Side-chain replacements in a minibinder against a DUF4251 protein

The binder covered a patch of strands and neighbouring loops on its target, a DUF4251 domain-containing protein from Chitinophagaceae. The strands mixed hydrophobic and small polar side chains, while the loops carried several lysines and arginines. All structures and binding effects were computed, not measured, and may be mistaken.

Target sequence: MKNVWLAIIAFICLPAIGWAQQPKKDKKAEIKAIVEAQNYVFKAQTALPTAGTTRQLTSDYSLQVSKDTIVSDLPYFGRAFTAPLNPSEGPLQFTTTKFQYMVSTNKKGGWNVTITPQDVSDPHELIMTIFDNGSASMVVNSTNRQPISFNGYITAKK

Starting binder, a helical protein of 83 residues: SDLEEEDRRIREQMRRLLEEMEREIREAGPDNPVARERREGLANYQRRLAGVDDQQLDILFLQFQANLQDFRRVLEEERRRQQ

Predicted complex (target, then binder):
């Protein structure tokens, strides 16, 4: 009767080890699936303005990507090229429903994505590099102001 | 390997372009507002190149090229305003 308790304790401890080893493989497959579906969110963690220092972002800044719609809610830091009488450092807030979307695989793993909006005046190009672990970087080339870059990651919507 | 050779060429090209930008900042002088604005950013790219791994190299170079193109454009516009 006394030896039964030692066997129960050992049995309870063994199953927990097996759960810890799945997350790495699932992450790469998850990232591949949402990129191939063209259905993901880029979440910005840092901004890299053309001038000045890297900025840490604490708000929920994002670029939402779907097959028919892209929604940007990203900050902007930098100088505009147009006349200084207009407020030209406004955020990168837009919705595009007419855009070119080009994706290719990267020889080093991951994807390169180029987005060219056709129904907004700014920006004219977004270039994203997405890695297998979901980390990502994006360069935003603007028509009327300095370019800006972001580092962050992609994730599923919701 | 072809990827290692290409990465070495990218690093050397970026190093060369960083030296060019540093020279252009110096030649513009300490009172030029464009040159003054870009000096800290140049130093940041120099540090990032020194620490970047091969997987991140291509995005670093893309980010730097966008900055350099903008710098040269704005510097040229500043020169034309003085004519």
């Amino acid at each position: 009767m006394k030896n039964v308790w030692l066997a129960i304790i050992a049995f309870i401890c063994l199953p927990a080890i097996g759960w810890a080893q799945q997350p790495k493989k699932d992450k790469k497959a998850e990232i591949k699936a949402i990129v191939e579906a063209q259905n993901y969110v880029f979440k910005a963690q840092t901004a890299l303005p053309t001038a000045g220092t890297t900025r840490q972002l604490t708000s929920d800044y994002s670029l939402q990507v779907s097959k028919d719609t892209i929604v940007s809610d990203l900050p902007y830091f930098g100088r505009a090229f147009t006349a200084p009488l207009n407020p030209s450092e406004g955020p990168l807030q837009f919705t595009t429903t007419k855009f070119q979307y080009m994706v290719s695989t990267n020889k080093k793993g991951g994807w390169n994505v180029t987005i060219t909006p056709q129904d907004v005046s700014d920006p004219h190009e977004l270039i994203m590099t997405i890695f297998d672990n979901g980390s990502a970087s994006m360069v935003v080339n603007s028509t009327n102001r300095q370019p800006i870059s972001f580092n962050g990651y992609i994730t599923a919507k919701k | 390997s072809d990827l290692e050779e290409e990465d070495r060429r990218i690093r050397e090209q970026m190093r060369r372009l960083l030296e060019e930008m540093e020279r252009e900042i110096r030649e513009a002088g300490p009172d030029n507002p464009v040159a003054r604005e870009r000096r800290e950013g140049l130093a940041n790219y120099q540090r990032r190149l020194a620490g970047v791994d091969d997987q991140q190299l291509d995005i670093l170079f893309l980010q730097f090229q966008a900055n350099l193109q903008d710098f040269r454009r704005v510097l040229e516009e500043e020169r034309r305003r003085q004519q």

At the start, binder helix 3 lay across target strand residues including I127, T129, S137 and V139 and reached the loops at P147 and F81. Helix 1 met target K107 and K108, and helix 2 met target A51 and R79. Each mutant was made from, and compared with, the baseline, meaning the best design up to that point.

1. L3V, in binder helix 1, left predicted binding about the same. The leucine had rested against target K107, whereas the shorter valine met K108, and binder E37 lost its salt bridge to target R79. Either hydrophobic side chain could apparently use the hydrocarbon stem of a lysine. The baseline kept L3.

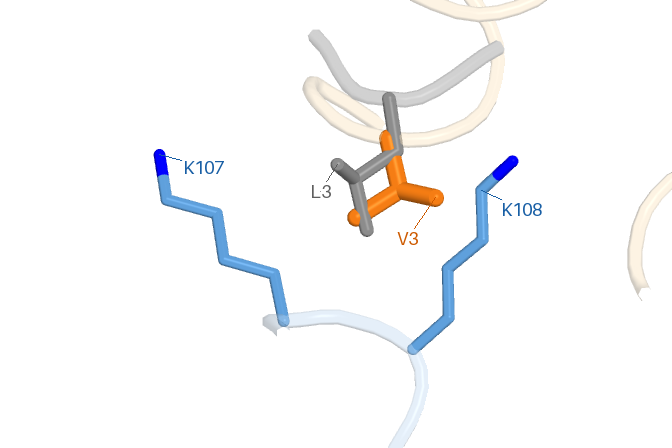
L3V beside target K107 and K108, with the old side chain in gray, the new one in orange and target residues in blue. Each close-up shows one of several predicted models, with close polar atoms joined by dashes; a bond that most other predictions lack is treated as absent in the text.

2. R73Q, in helix 3, made no appreciable difference to predicted binding. The arginine had lain against the ring of target F81, which glutamine only grazed. That contact seemed to contribute little in this baseline, and R73 was retained.

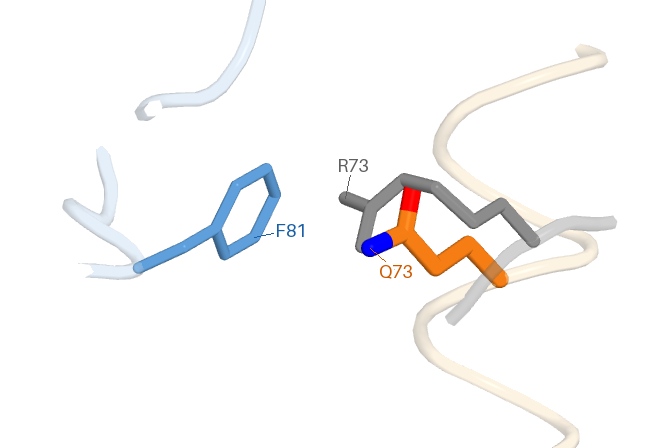
R73Q shown with target F81.

3. The E37M mutant, altered in helix 2, was predicted to bind worse. The glutamate had contacted target A51 and formed a salt bridge with R79; with methionine, the binder could not be placed reliably. Loss of the charge may have mattered, although the same bridge had disappeared in mutant 1 without evident cost. The replacement was dropped.

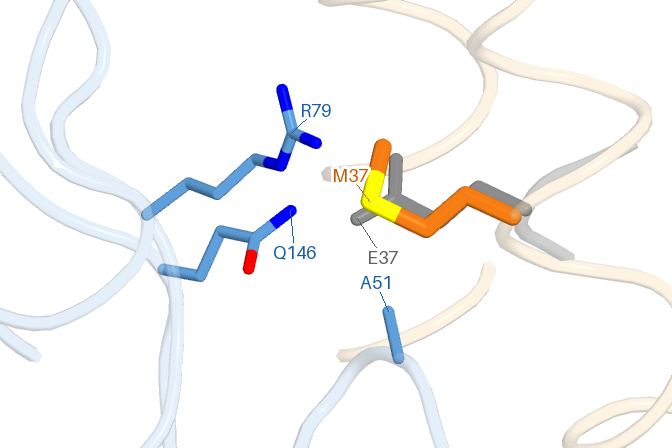
E37M with target A51, R79 and Q146.

4. I59T, in helix 3, strengthened predicted binding. The isoleucine had pressed against target T129 and S137, while threonine only brushed these residues and F131. Elsewhere, binder E6 gained a salt bridge to target K107, and binder V74 reached target F81. A smaller, more polar side chain may have suited the hydroxyl-bearing strand surface and let the helix settle. This mutant became the baseline.

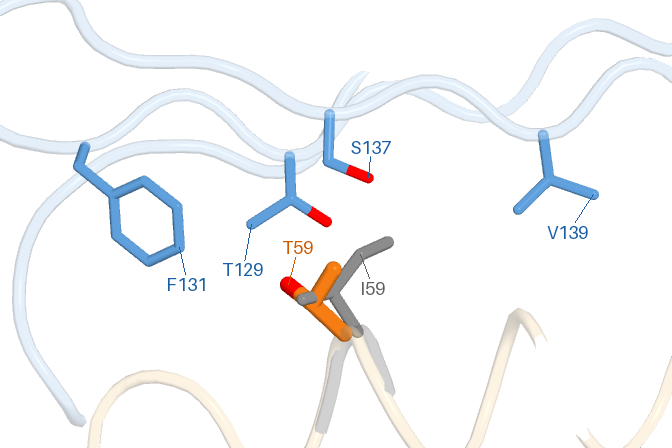
I59T with target T129, F131, S137 and V139.

5. With E40Y, in helix 2, predicted binding was weaker. The glutamate had made only glancing contact with target T53, and tyrosine found no lasting partner. These contacts did not explain the result, though removing a negative charge facing a lysine- and arginine-bearing surface may have played a part. E40 stayed.

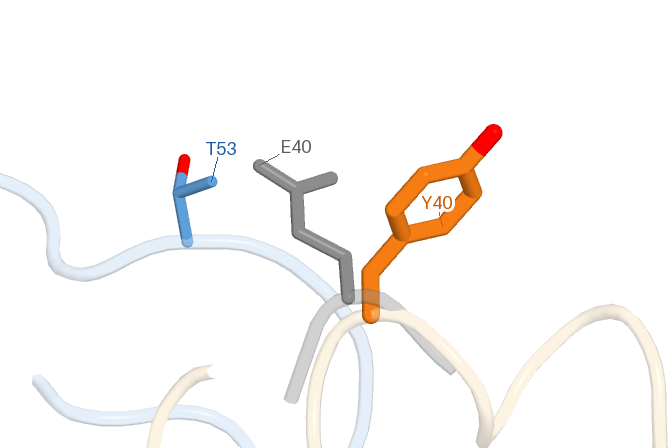
E40Y shown with target T53.

6. The Q56T mutant, altered in helix 3, was predicted to bind about as well as the baseline. The glutamine had leaned on target F131, and the shorter threonine kept no consistent contact. The interaction with this ring appeared dispensable, but the replacement offered no gain and was not kept.

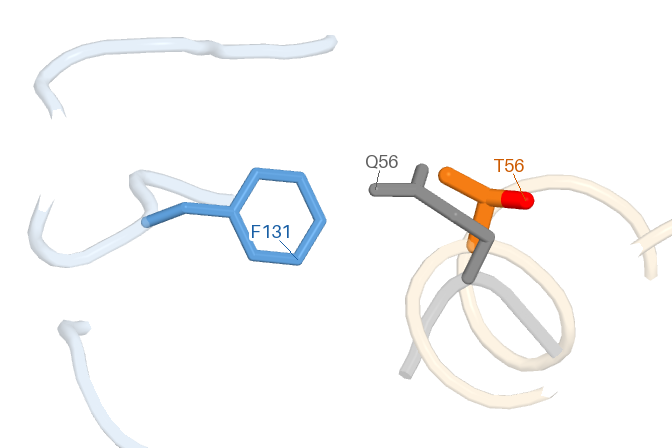
Q56T shown with target F131.

7. N67Y, in helix 3, weakened predicted binding. The asparagine had hydrogen-bonded to the backbone of target T50, and the mutant gave no dependable bound arrangement. A small amide can approach a loop backbone closely, whereas the aromatic ring was probably too large for that space. The baseline retained N67.

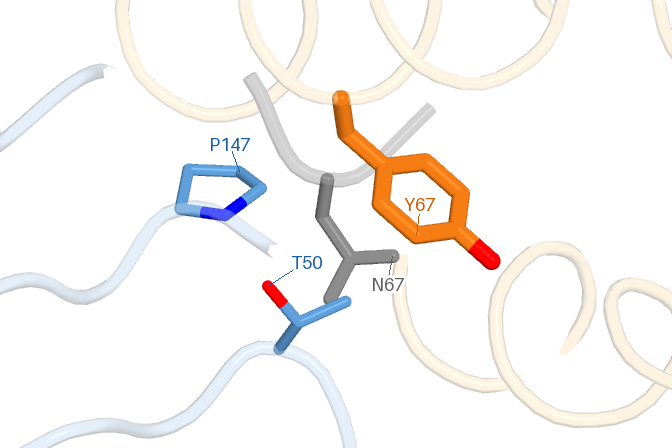
N67Y with target T50 and P147.

8. The L62R mutant, also in helix 3, was predicted to bind worse. Like the leucine, arginine lay against target I127 and V139, and it added a hydrogen bond to T129. The cost of drawing a charged group out of water beside these hydrophobic strand residues likely outweighed the extra bond. L62 was kept.

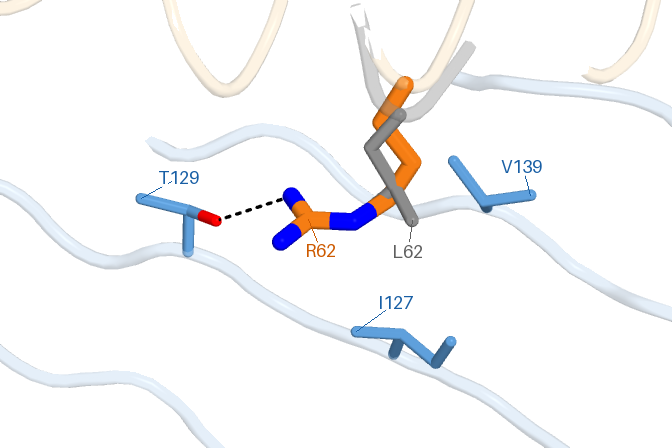
L62R with target I127, T129 and V139.

9. With D70L, in helix 3, predicted binding was far stronger. The aspartate had sat against target Q146 and P147; leucine lay against R145, and the binder shifted on the target. In helix 2, E40 gained contact with target A51, and N44 formed hydrogen bonds to the backbone of target P49 and T50. In exchange, binder E37 left target A51, binder L62 left V139, and binder N67 lost its bond to the T50 backbone. Leucine is easier to bury than a carboxylate and can rest along an arginine's hydrocarbon stem, which plausibly allowed a better fit across both helices. D70L was carried forward with I59T.

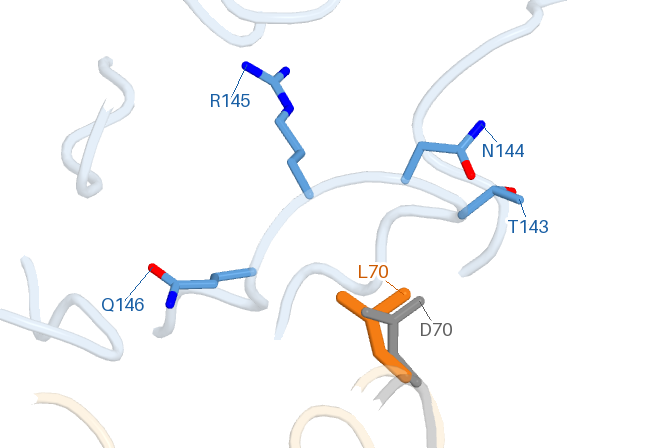
D70L with target T143, N144, R145 and Q146, the old binder being overlaid on the new pose.

10. L3D, in helix 1, gave weaker predicted binding. In this baseline the leucine touched both target K107 and K108, but aspartate held on to neither, despite its complementary charge. Together with the tolerated valine, this suggested that position 3 served by making nonpolar contact with the lysine stems. The replacement was discarded.

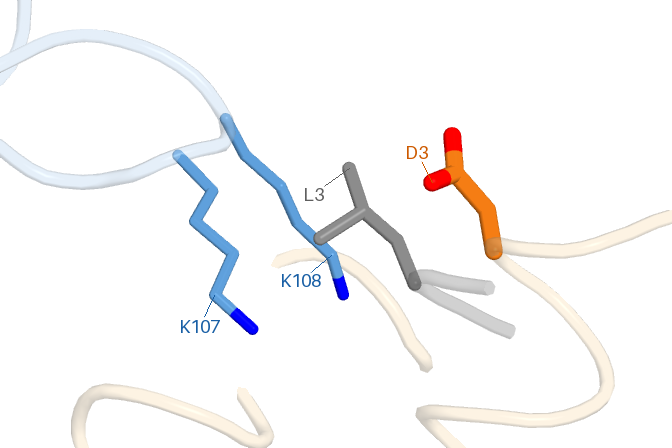
L3D with target K107 and K108.

11. The D7F mutant, altered in helix 1, was predicted to bind worse. The salt bridge to target K108 gave way to contact between the ring and that lysine. Binder E6 picked up a bridge to K108, but binder D54 lost its backbone hydrogen bond to it. The bulky ring may have disturbed the way the lysine was held between helices 1 and 3. D7 remained.

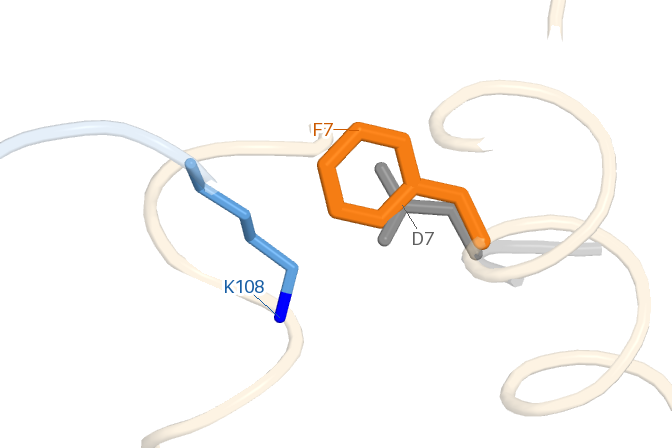
D7F shown with target K108.

12. The R38N mutant, altered in helix 2, was predicted to bind better. The arginine had skimmed target Q146, and asparagine made similarly faint contact with Q146 and F81, while binder E40 gained a hydrogen bond to the backbone of target G52. The direct contacts explained little; removing a long, positive side chain may have let helix 2 sit more comfortably against the target loops. R38N joined the baseline.

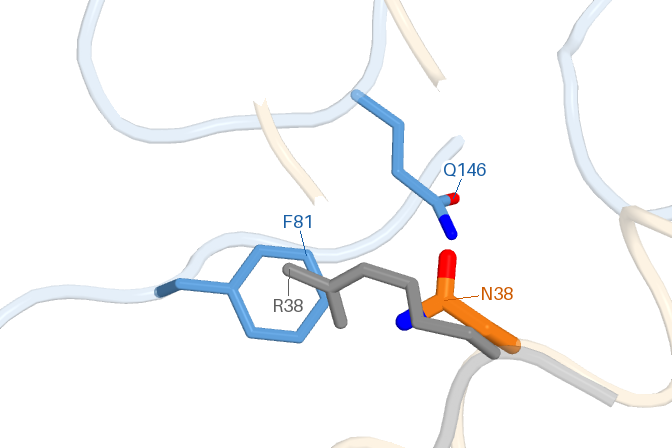
R38N with target F81 and Q146.

13. D7E, in helix 1, left predicted binding essentially unchanged. Glutamate preserved the salt bridge to target K108 and also lay against that lysine. The site evidently had room for a longer, flexible acid, but the added contact brought no clear benefit, and D7 was retained.

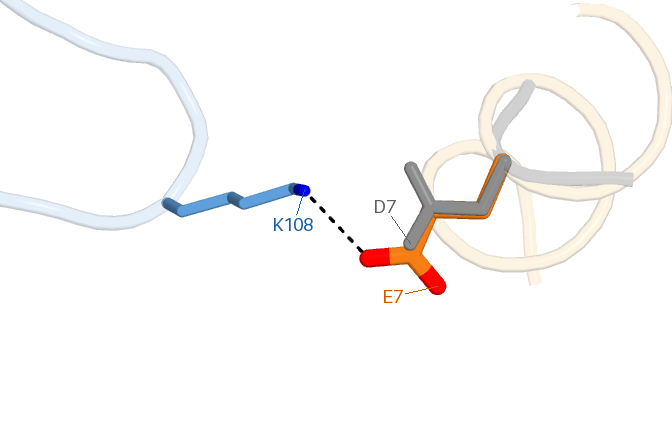
D7E shown with target K108.

14. With D7S, at the same position, predicted binding was again similar to the baseline. Serine gave up the salt bridge and scarcely reached target K108. The bridge therefore seemed dispensable, perhaps because binder D58 also paired with this lysine. This pointed to bulk, more than lost charge, as the likely problem with D7F. The baseline did not change.

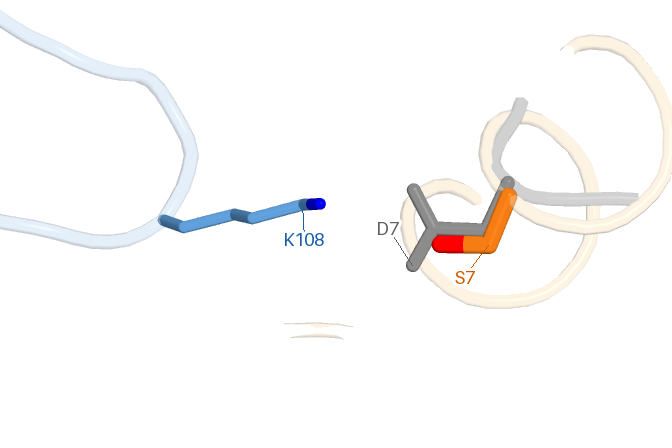
D7S shown with target K108.

15. N44Y, in helix 2, weakened predicted binding. The asparagine had hydrogen-bonded to the backbone of target P49, T50 and G52. Tyrosine kept only the bond to P49 and rested against T50 and A51. Binder E40 also lost its bond to target G52, and binder R48 and Q63 lost their packing with target L48 and S149, respectively. The ring probably held the binder away from a loop that the compact amide had fitted closely. N44 was kept.

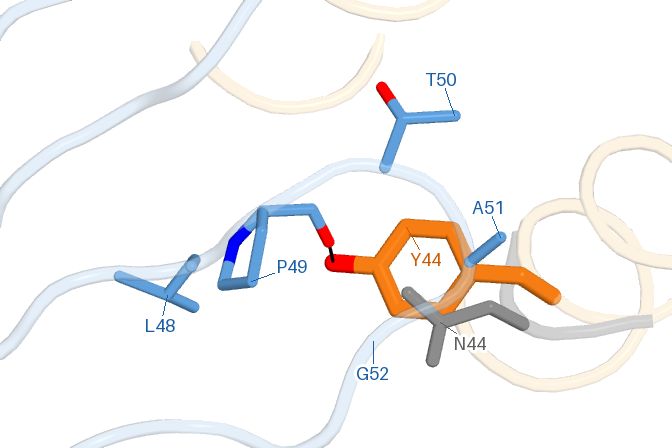
N44Y with target L48, P49, T50, A51 and G52.

16. The A66V mutant, altered in helix 3, was predicted to bind much like the baseline. Valine maintained the alanine's contact with target P147 and extended to N141, while binder L62 regained target V139. There appeared to be space for a slightly larger hydrophobic group, but no advantage in filling it. A66 stayed.

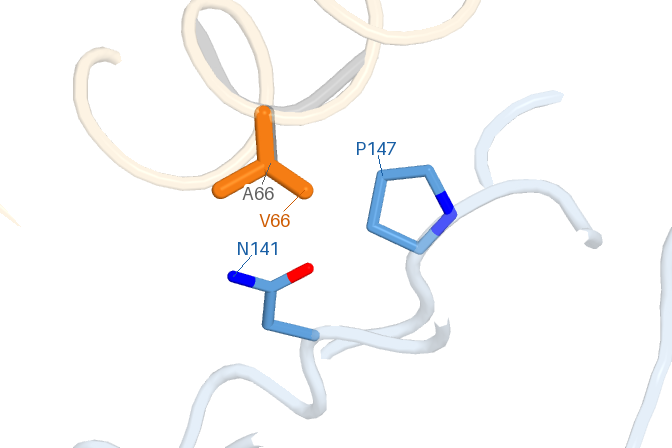
A66V with target N141 and P147.

17. A43E, in helix 2, had no notable effect on predicted binding. Neither alanine nor glutamate made persistent contact with the target. Although next to binder N44, the added charge presumably lay too far from any partner to help, and it was not adopted.

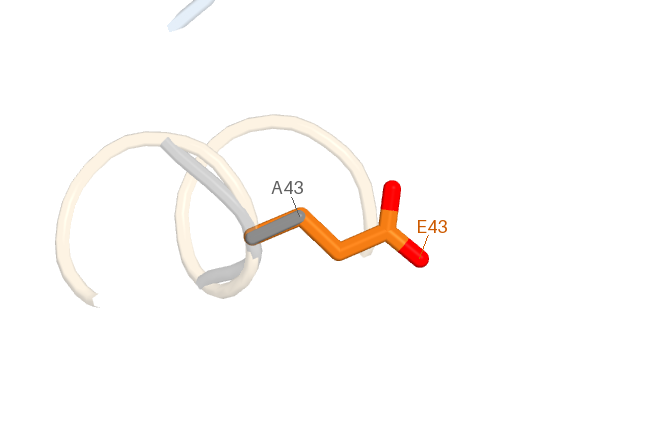
A43E, with no target residue near enough to be drawn.

18. With L68F, in helix 3, predicted binding stayed about level. Neither side chain engaged the target consistently, so the exchange of one hydrophobic residue for a larger one was probably accommodated outside the interface. The baseline kept L68.

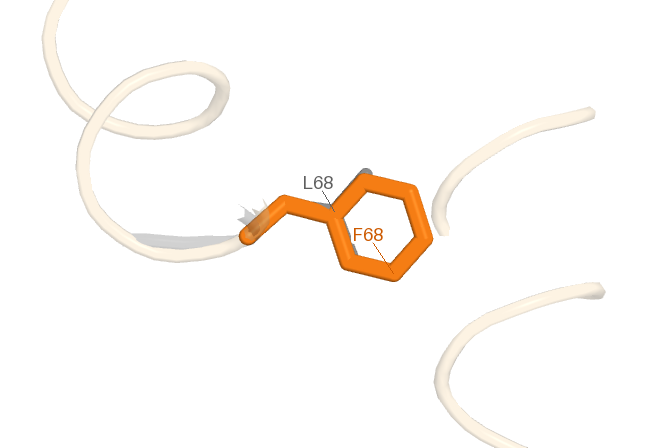
L68F, with no target residue close enough to appear.

The best design overall was mutant 12, which carried R38N, I59T and D70L. It was predicted to bind far better than the starting binder, and its interface was modelled with confidence.

Final sequence: SDLEEEDRRIREQMRRLLEEMEREIREAGPDNPVARENREGLANYQRRLAGVDDQQLDTLFLQFQANLQLFRRVLEEERRRQQ

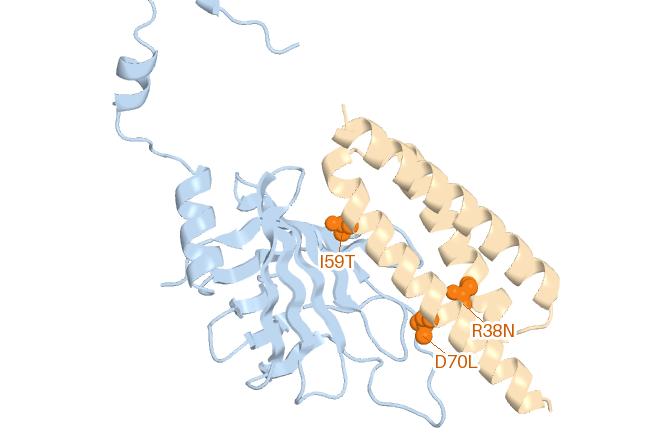
The whole final complex, with the target in pale blue, the binder in pale orange and the side chains that differ from the start as orange spheres.

Overall, the predictions favored a binder that laid helix 3 across the strands and held helix 2 against the target loop around T50. In helix 3, the largest gain came from leucine instead of aspartate at position 70, which finally contacted target F81 and R145, with binder V74 also on F81. Threonine was preferred to isoleucine at 59, over target S137, and leucine to arginine at 62. Binder A66 and N67 lay against target P147. Binder Q63 hydrogen-bonded to target S149 and the backbone of L48 and P147, although it was never varied.

In helix 2, the predictions favored a compact amide at 44 to bond with the loop backbone, glutamates at 37 and 40, the latter finally paired with target R79, and asparagine over arginine at 38. At target K107 and K108, they favored a hydrophobic side chain at binder position 3. Binder E6, D7 and D58 supplied salt bridges there, though serine sufficed at 7. The replacements to avoid, according to the predictions, were aromatic rings at 7, 40, 44 and 67, methionine at 37, aspartate at 3 and arginine at 62. Extra contacts alone, as at positions 7 and 66, did not strengthen predicted binding.